The surface this binder covers is mostly helical, with aromatic rings and a methionine lying alongside acidic and basic side chains. It belongs to a DUF465 domain-containing protein from Campylobacterota, and the sequence used here may be just one domain.

Target sequence: MSNYEKLKKSYMNDAEFVKMYDDAKTQVDLENEVQYIKDKIHTNDASFNLINALDTLQKHIVDYTQKRKLA

The starting design was a three-helix minibinder of 74 residues: SIALLRLIKRLARRKARAAALIVVQYDPYGPGVVSESEAEQAFETYKKYMKIARAVREETGDSIEQDEREDELD

Backbone model:
């Protein structure tokens, strides 16, 4: 069993860790999407691609907000 | 006092959340921000602070749901 699989197995049974991990992962994923958009602006990418990336980010923020409202 | 115990729990849970953030950044398939050793240490740190937080929760009678709501406000 890989060390990653051992670590994952260790925490899957801890519901409080799973929630903290999921919240942290959402934060990192949102930060990465913002950085991706910034990088595309820096490389002078087409406006259509930038709008699509922003729409995707907006959807993820809405999904996250609705998930926390149900918690 | 109950207020002091709840403050200790909030601080311990803050540390536990910071540790979880470190674990999230471990990528087993490439050069990551966090190494495997750092992720393992971070999970041990999480367990350490959650042991404290859970002991306080048992003493105060707070629920897991209350703790998770407080996390959102912190």
């Amino acid at each position: 069993m890989s060390n990653y699989e051992k670590l994952k197995k260790s925490y899957m049974n801890d519901a409080e860790f799973v929630k903290m991990y999921d919240d942290a992962k959402t934060q990192v994923d949102l930060e990465n999407e913002v950085q991706y958009i910034k990088d595309k602006i820096h490389t002078n990418d087409a406006s259509f691609n930038l709008i699509n990336a922003l729409d995707t980010l907006q959807k993820h923020i809405v999904d996250y907000t609705q998930k926390r409202k149900l918690a | 006092s109950i207020a002091l115990l709840r403050l200790i729990k909030r601080l311990a849970r803050r540390k536990a959340r910071a540790a979880a953030l470190i674990v999230v950044q471990y990528d087993p398939y490439g050069p990551g921000v966090v190494s495997e050793s750092e992720a393992e240490q971070a999970f041990e740190t999480y367990k350490k602070y959650m042991k404290i937080a859970r002991a306080v929760r048992e003493e105060t009678g707070d629920s897991i749901e209350q703790d998770e709501r407080e996390d959102e406000l912190d």

Everything said here about binding, structures and outcomes alike, was computed rather than measured. Each mutant was made from the best sequence so far, the working design, and compared with it.

R57Y, in the binder's second helix, sent computed binding sharply down. Arg57 had formed a salt bridge with the target's Glu16, and with tyrosine there the binder could not be placed reliably. A neutral ring cannot supply that charge pairing, which may explain the loss.

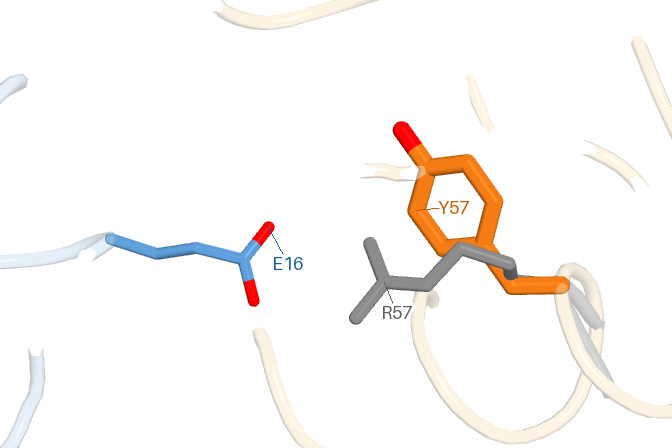
R57Y overlaid on the earlier pose, with the old side chain in gray, the new one in orange and the target's Glu16 in blue. Each close-up shows one of several predicted models, with close polar atoms joined by dashes; only those that persist from model to model count as bonds in the text.

M50Y, on the same helix, left predicted binding essentially unchanged and was not kept. Methionine had rested against target Glu16, whereas tyrosine hydrogen-bonded to Asp14 and Glu16 and reached Phe17. Elsewhere, the binder's Ala16 and Ala20 lost touch with target Met20, perhaps offsetting the new contacts.

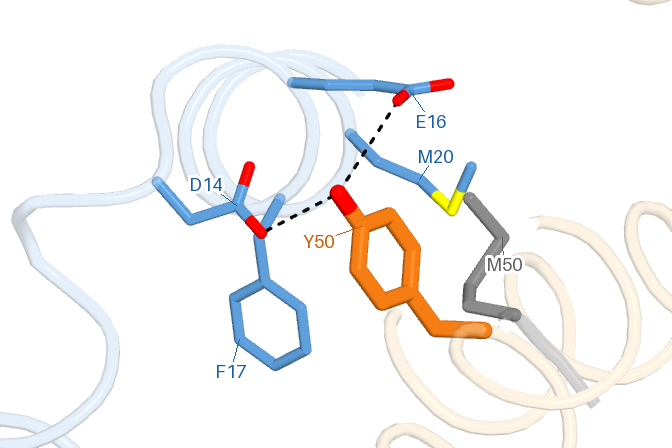
M50Y with target residues Asp14, Glu16, Phe17 and Met20.

With R13K, in the first helix, the modelled interaction got weaker. Arginine's salt bridge to target Glu16 disappeared, and lysine only grazed Glu16 and Met20. Both side chains are positive, so arginine's longer reach or broader charged tip probably mattered.

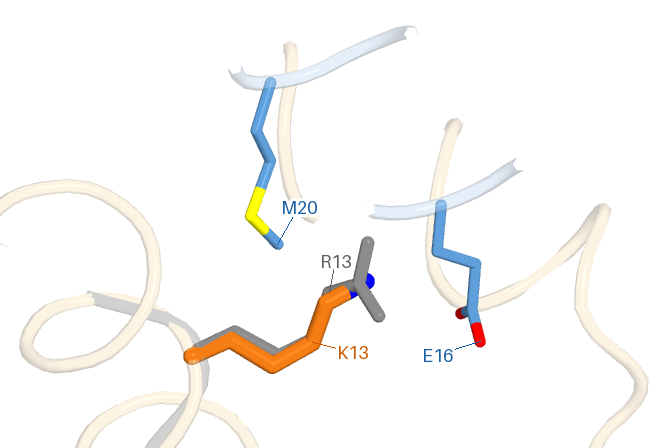
R13K beside the target's Glu16 and Met20.

E72K reversed a charge in the third helix and made no real difference to computed binding. Lysine lay against target Arg68 just as glutamate had. A new salt bridge between binder Glu68 and target Lys19 brought no evident benefit.

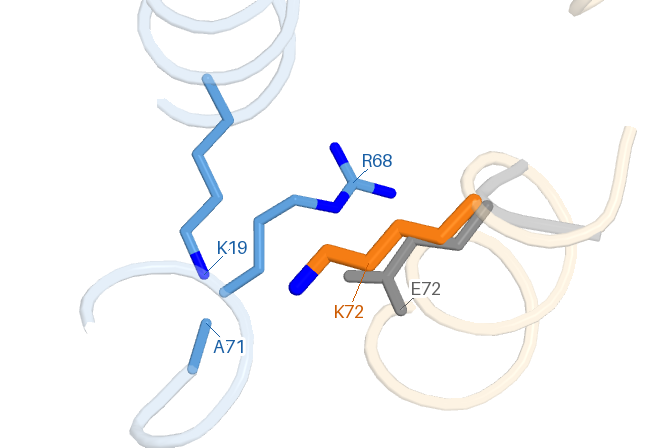
E72K with target Lys19, Arg68 and Ala71.

Predicted binding was also unchanged by E72D. In place of glutamate's contact with target Arg68, the shorter aspartate formed a salt bridge with target Lys19 but approached the negative Asp23. Attraction and repulsion may have cancelled, and the starting sequence remained the working design.

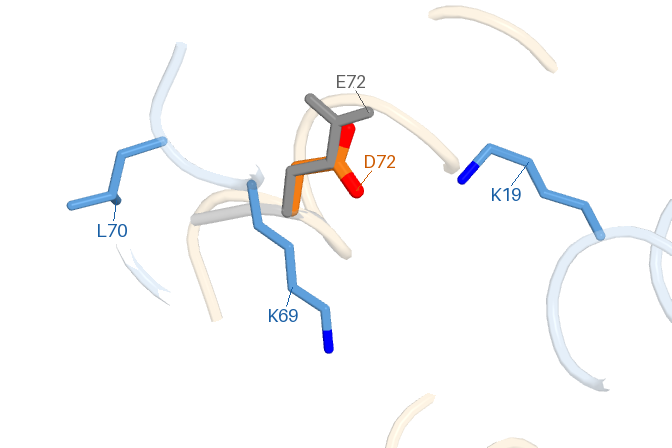
E72D near target Lys19, Lys69 and Leu70, with the old binder overlaid on the new pose.

Y46W, in the second helix, produced a predicted gain. Tyrosine had hydrogen-bonded to target Asp14 and the backbone of Phe17, while touching both residues and Met20. Tryptophan gave up those bonds and settled against the target's Phe17, Met20 and Tyr21, as contacts along the binder's first helix rearranged. Its larger ring plausibly covered this hydrophobic patch well enough to outweigh the lost hydrogen bonds. This mutant became the working design.

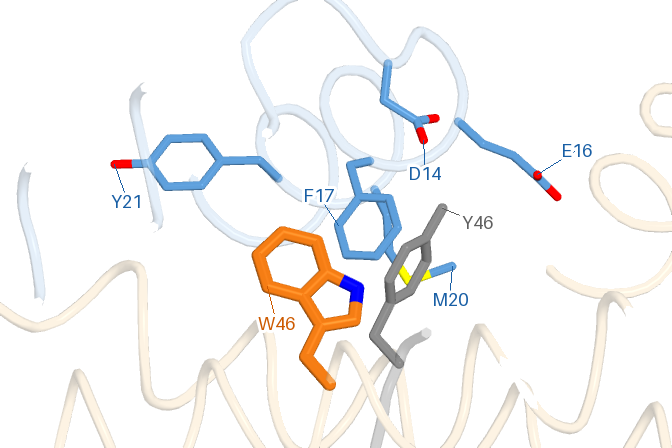
Y46W among target residues Asp14, Glu16, Phe17, Met20 and Tyr21.

On that background, R57E was expected to be a far weaker binder. The salt bridge to target Glu16 was gone, and no dependable binding arrangement emerged. Glutamate would repel its former partner, but neutral tyrosine had also fared badly, so losing arginine seems the common cause.

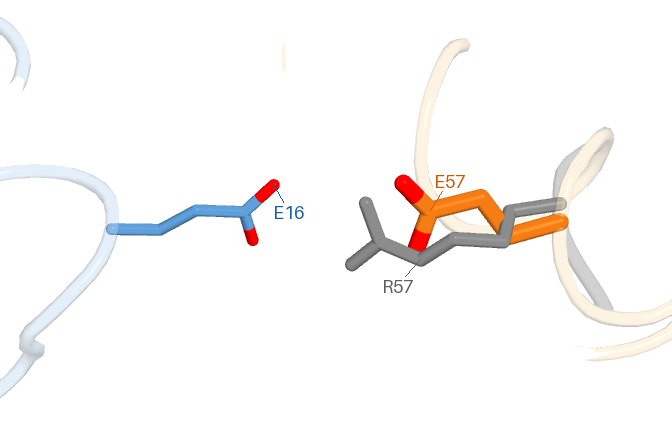
R57E overlaid on the earlier pose, next to target Glu16.

E40K, also in the second helix, reduced predicted binding. In the working design, Glu40 lay against target Asn3 and Tyr4 and hydrogen-bonded to the Tyr4 backbone. Lysine merely brushed Asn3. A carboxylate can accept a hydrogen bond from a backbone amide and a charged lysine cannot, a likely reason for the difference.

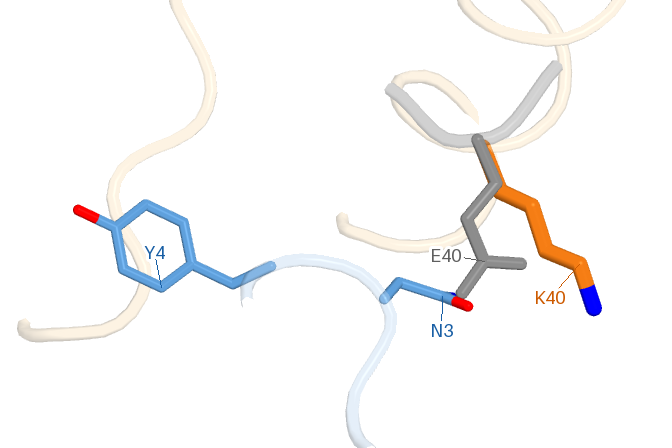
E40K with the target's Asn3 and Tyr4.

M50K brought a large predicted loss. Met50 had been nestled against target Glu16, Phe17 and Met20, but lysine found no lasting partner and the binder adopted a different pose. Even with an acid nearby, this partly hydrophobic spot apparently accommodated a charge poorly.

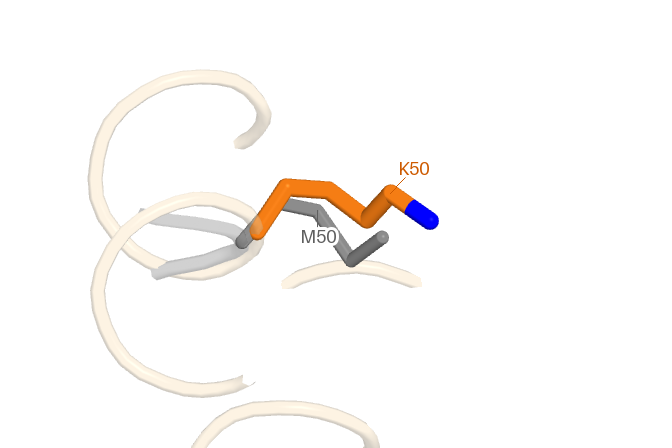
M50K, with the old binder overlaid on the new pose.

Computed binding also fell steeply with R54N, one helical turn along. Arg54 had formed salt bridges with both Asp14 and Glu16 of the target and leaned on Phe17. Asparagine, presumably too short and lacking the charge, made no consistent contact. The pose shifted, and binder Glu40 lost its hold on target Tyr4.

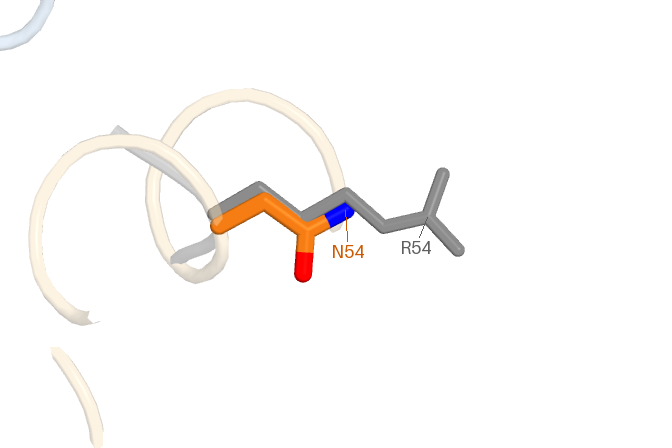
R54N, shown with the old binder superimposed on the new pose.

Y26V, in the loop after the first helix, left the modelled interaction about as strong as before. Valine touched target Tyr4 as tyrosine had, suggesting that this contact does not require a ring. The first helix traded some contacts for others, and the mutation was set aside.

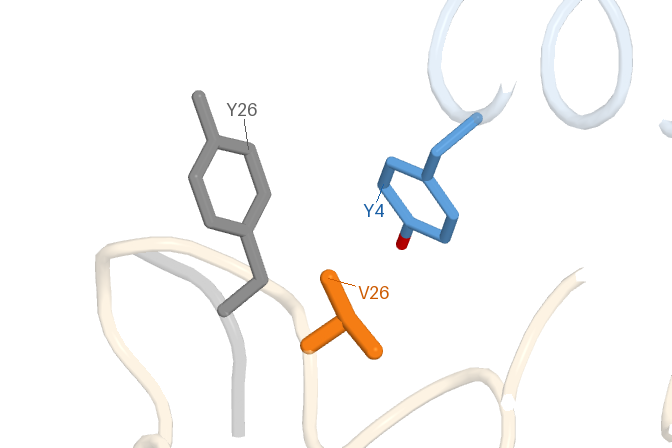
Y26V next to target Tyr4.

E44K, in the second helix, gave neither a predicted gain nor a loss. Glutamate had only skimmed target Leu7, and lysine only skimmed Tyr11. The position was probably too peripheral for its charge to count.

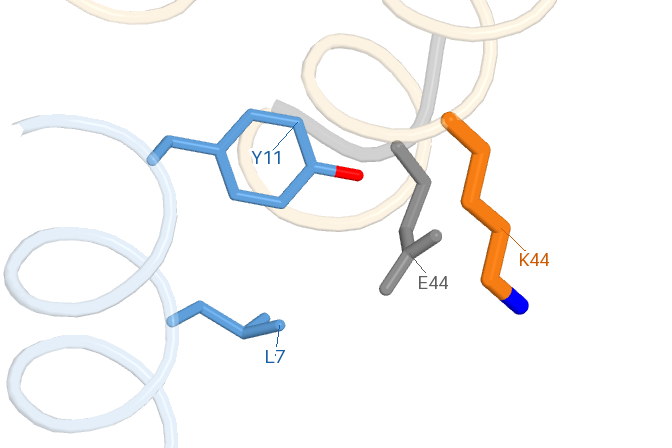
E44K with the target's Leu7 and Tyr11.

Computed binding held steady with E68Y, in the third helix. Glutamate had touched target Lys19 while sitting near the like-charged Glu16, and tyrosine lay against both. Removing a possible repulsion might have been expected to help, and the contacts do not explain why it did not. The working design still carried only Y46W.

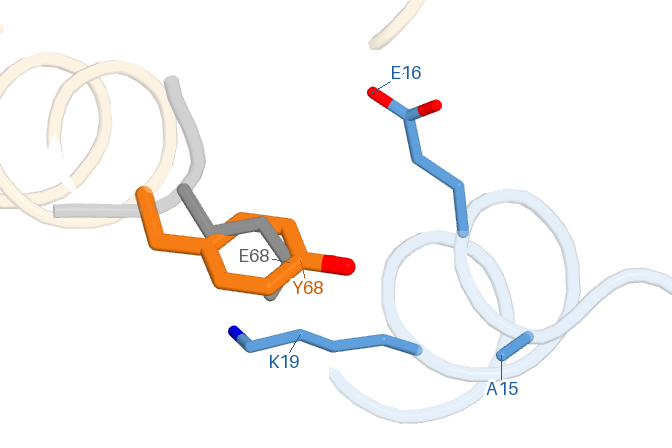
E68Y with target Ala15, Glu16 and Lys19.

V24A, in the first helix, improved predicted binding. Valine had contacted the target's Tyr21, Ala24, Lys25 and Val28, and alanine kept all but Val28. Meanwhile the binder's Ala16 and Ala20 returned to target Met20 and its Glu40 gained a hydrogen bond to target Asn3, although contacts with target Ser2 and Gln27 were lost. The smaller side chain may have let the helix seat more comfortably. V24A joined Y46W in the working design.

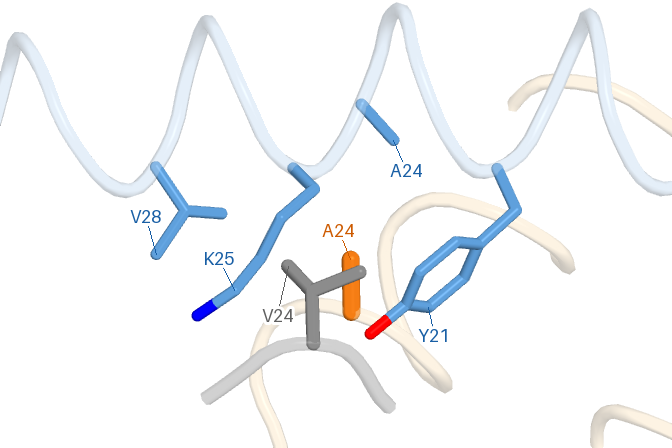
V24A facing the target's Tyr21, Ala24, Lys25 and Val28.

M50V made the modelled interaction weaker. Methionine had touched target Glu16 and Met20, while valine touched Phe17 and Met20, and the binder's first helix lost some contact with target Met20 and Tyr21. Taken with the tyrosine and lysine mutants, this suggests that position 50 prefers a side chain that is both sizeable and uncharged.

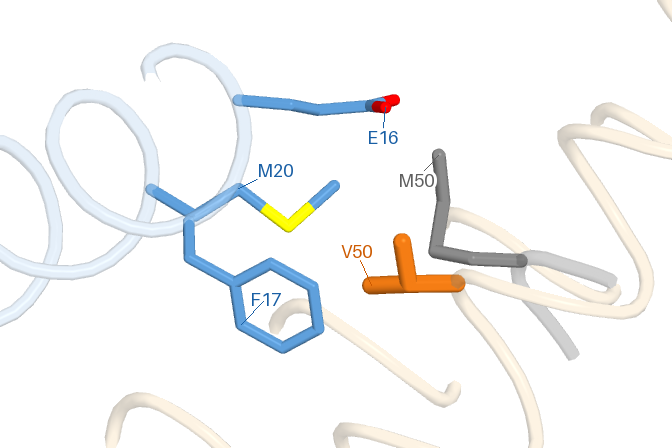
M50V with target Glu16, Phe17 and Met20.

Predicted binding was greatly reduced by A16W, in the first helix. Alanine had sat against target Met20, and tryptophan reached Glu16 as well. However, the binder's Ala20 came away from target Met20, its Ala24 left Tyr21, and its Glu40 lost the hydrogen bond to Asn3. The bulky ring may have disturbed the helix's fit, though the contacts alone hardly account for so large a drop.

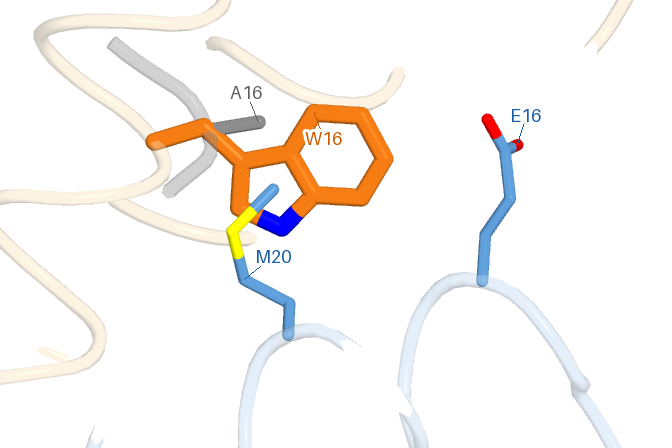
A16W beside target Glu16 and Met20.

With R54H, computed binding went down. Histidine made a hydrogen bond to target Glu16 in place of arginine's salt bridges to Asp14 and Glu16. That remaining link may be why the loss was milder than with asparagine, although the two mutants came from different working designs.

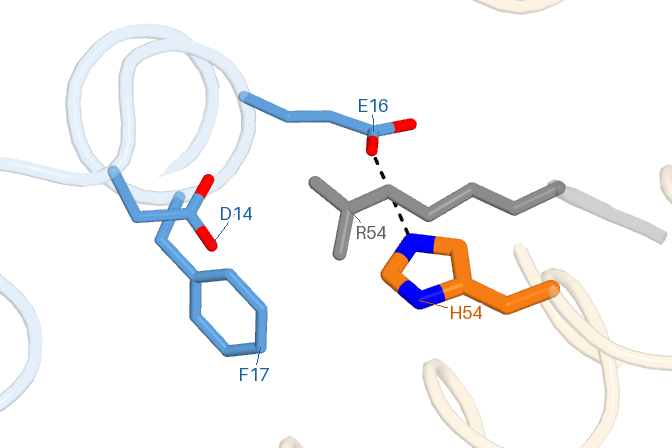
R54H with the target's Asp14, Glu16 and Phe17.

D71Y, in the third helix, resulted in a predicted loss. Aspartate had made only glancing contact with target Met20, whereas tyrosine hydrogen-bonded to target Asp23. These contacts leave the decline unexplained.

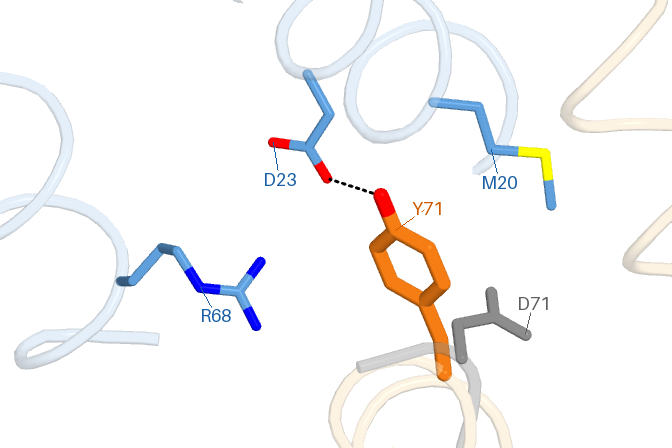
D71Y with target Met20, Asp23 and Arg68.

The best design overall was Y46W+V24A, which had a confidently modelled interface and was expected to be a far stronger binder than the starting design.

Final sequence: SIALLRLIKRLARRKARAAALIVAQYDPYGPGVVSESEAEQAFETWKKYMKIARAVREETGDSIEQDEREDELD

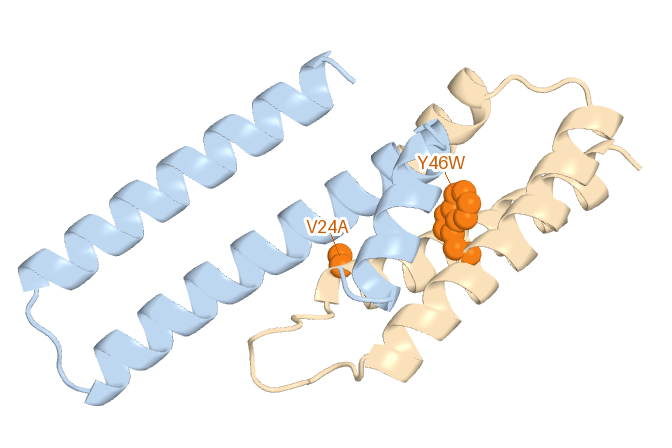
The whole final complex, with the target in pale blue, the binder in pale orange and the side chains changed by Y46W+V24A as orange spheres.

For this target, the predictions favor a binder that meets the acidic patch with arginines. Binder Arg13, Arg54 and Arg57 all paired with target Glu16, and Arg54 also with Asp14. Every replacement tried at these positions reduced predicted binding, even lysine at 13. Over the neighboring hydrophobic patch around target Phe17 and Met20, they favor tryptophan at binder position 46 and a sizeable, uncharged residue such as methionine at 50. Near the target's N-terminus, glutamate is preferred to lysine at binder position 40. Binder Phe43 also lay across the target from Tyr4 to Phe17, but was never varied.

Along the binder's first helix, the models favor small side chains, with alanine at 16 and 24. Binder positions 26, 44, 68 and 72 tolerated the substitutions tried. The changes the predictions warn against are removing those arginines, putting a positive charge at 40 or 50, shortening the side chain at 50, and adding a bulky ring at 16 or 71.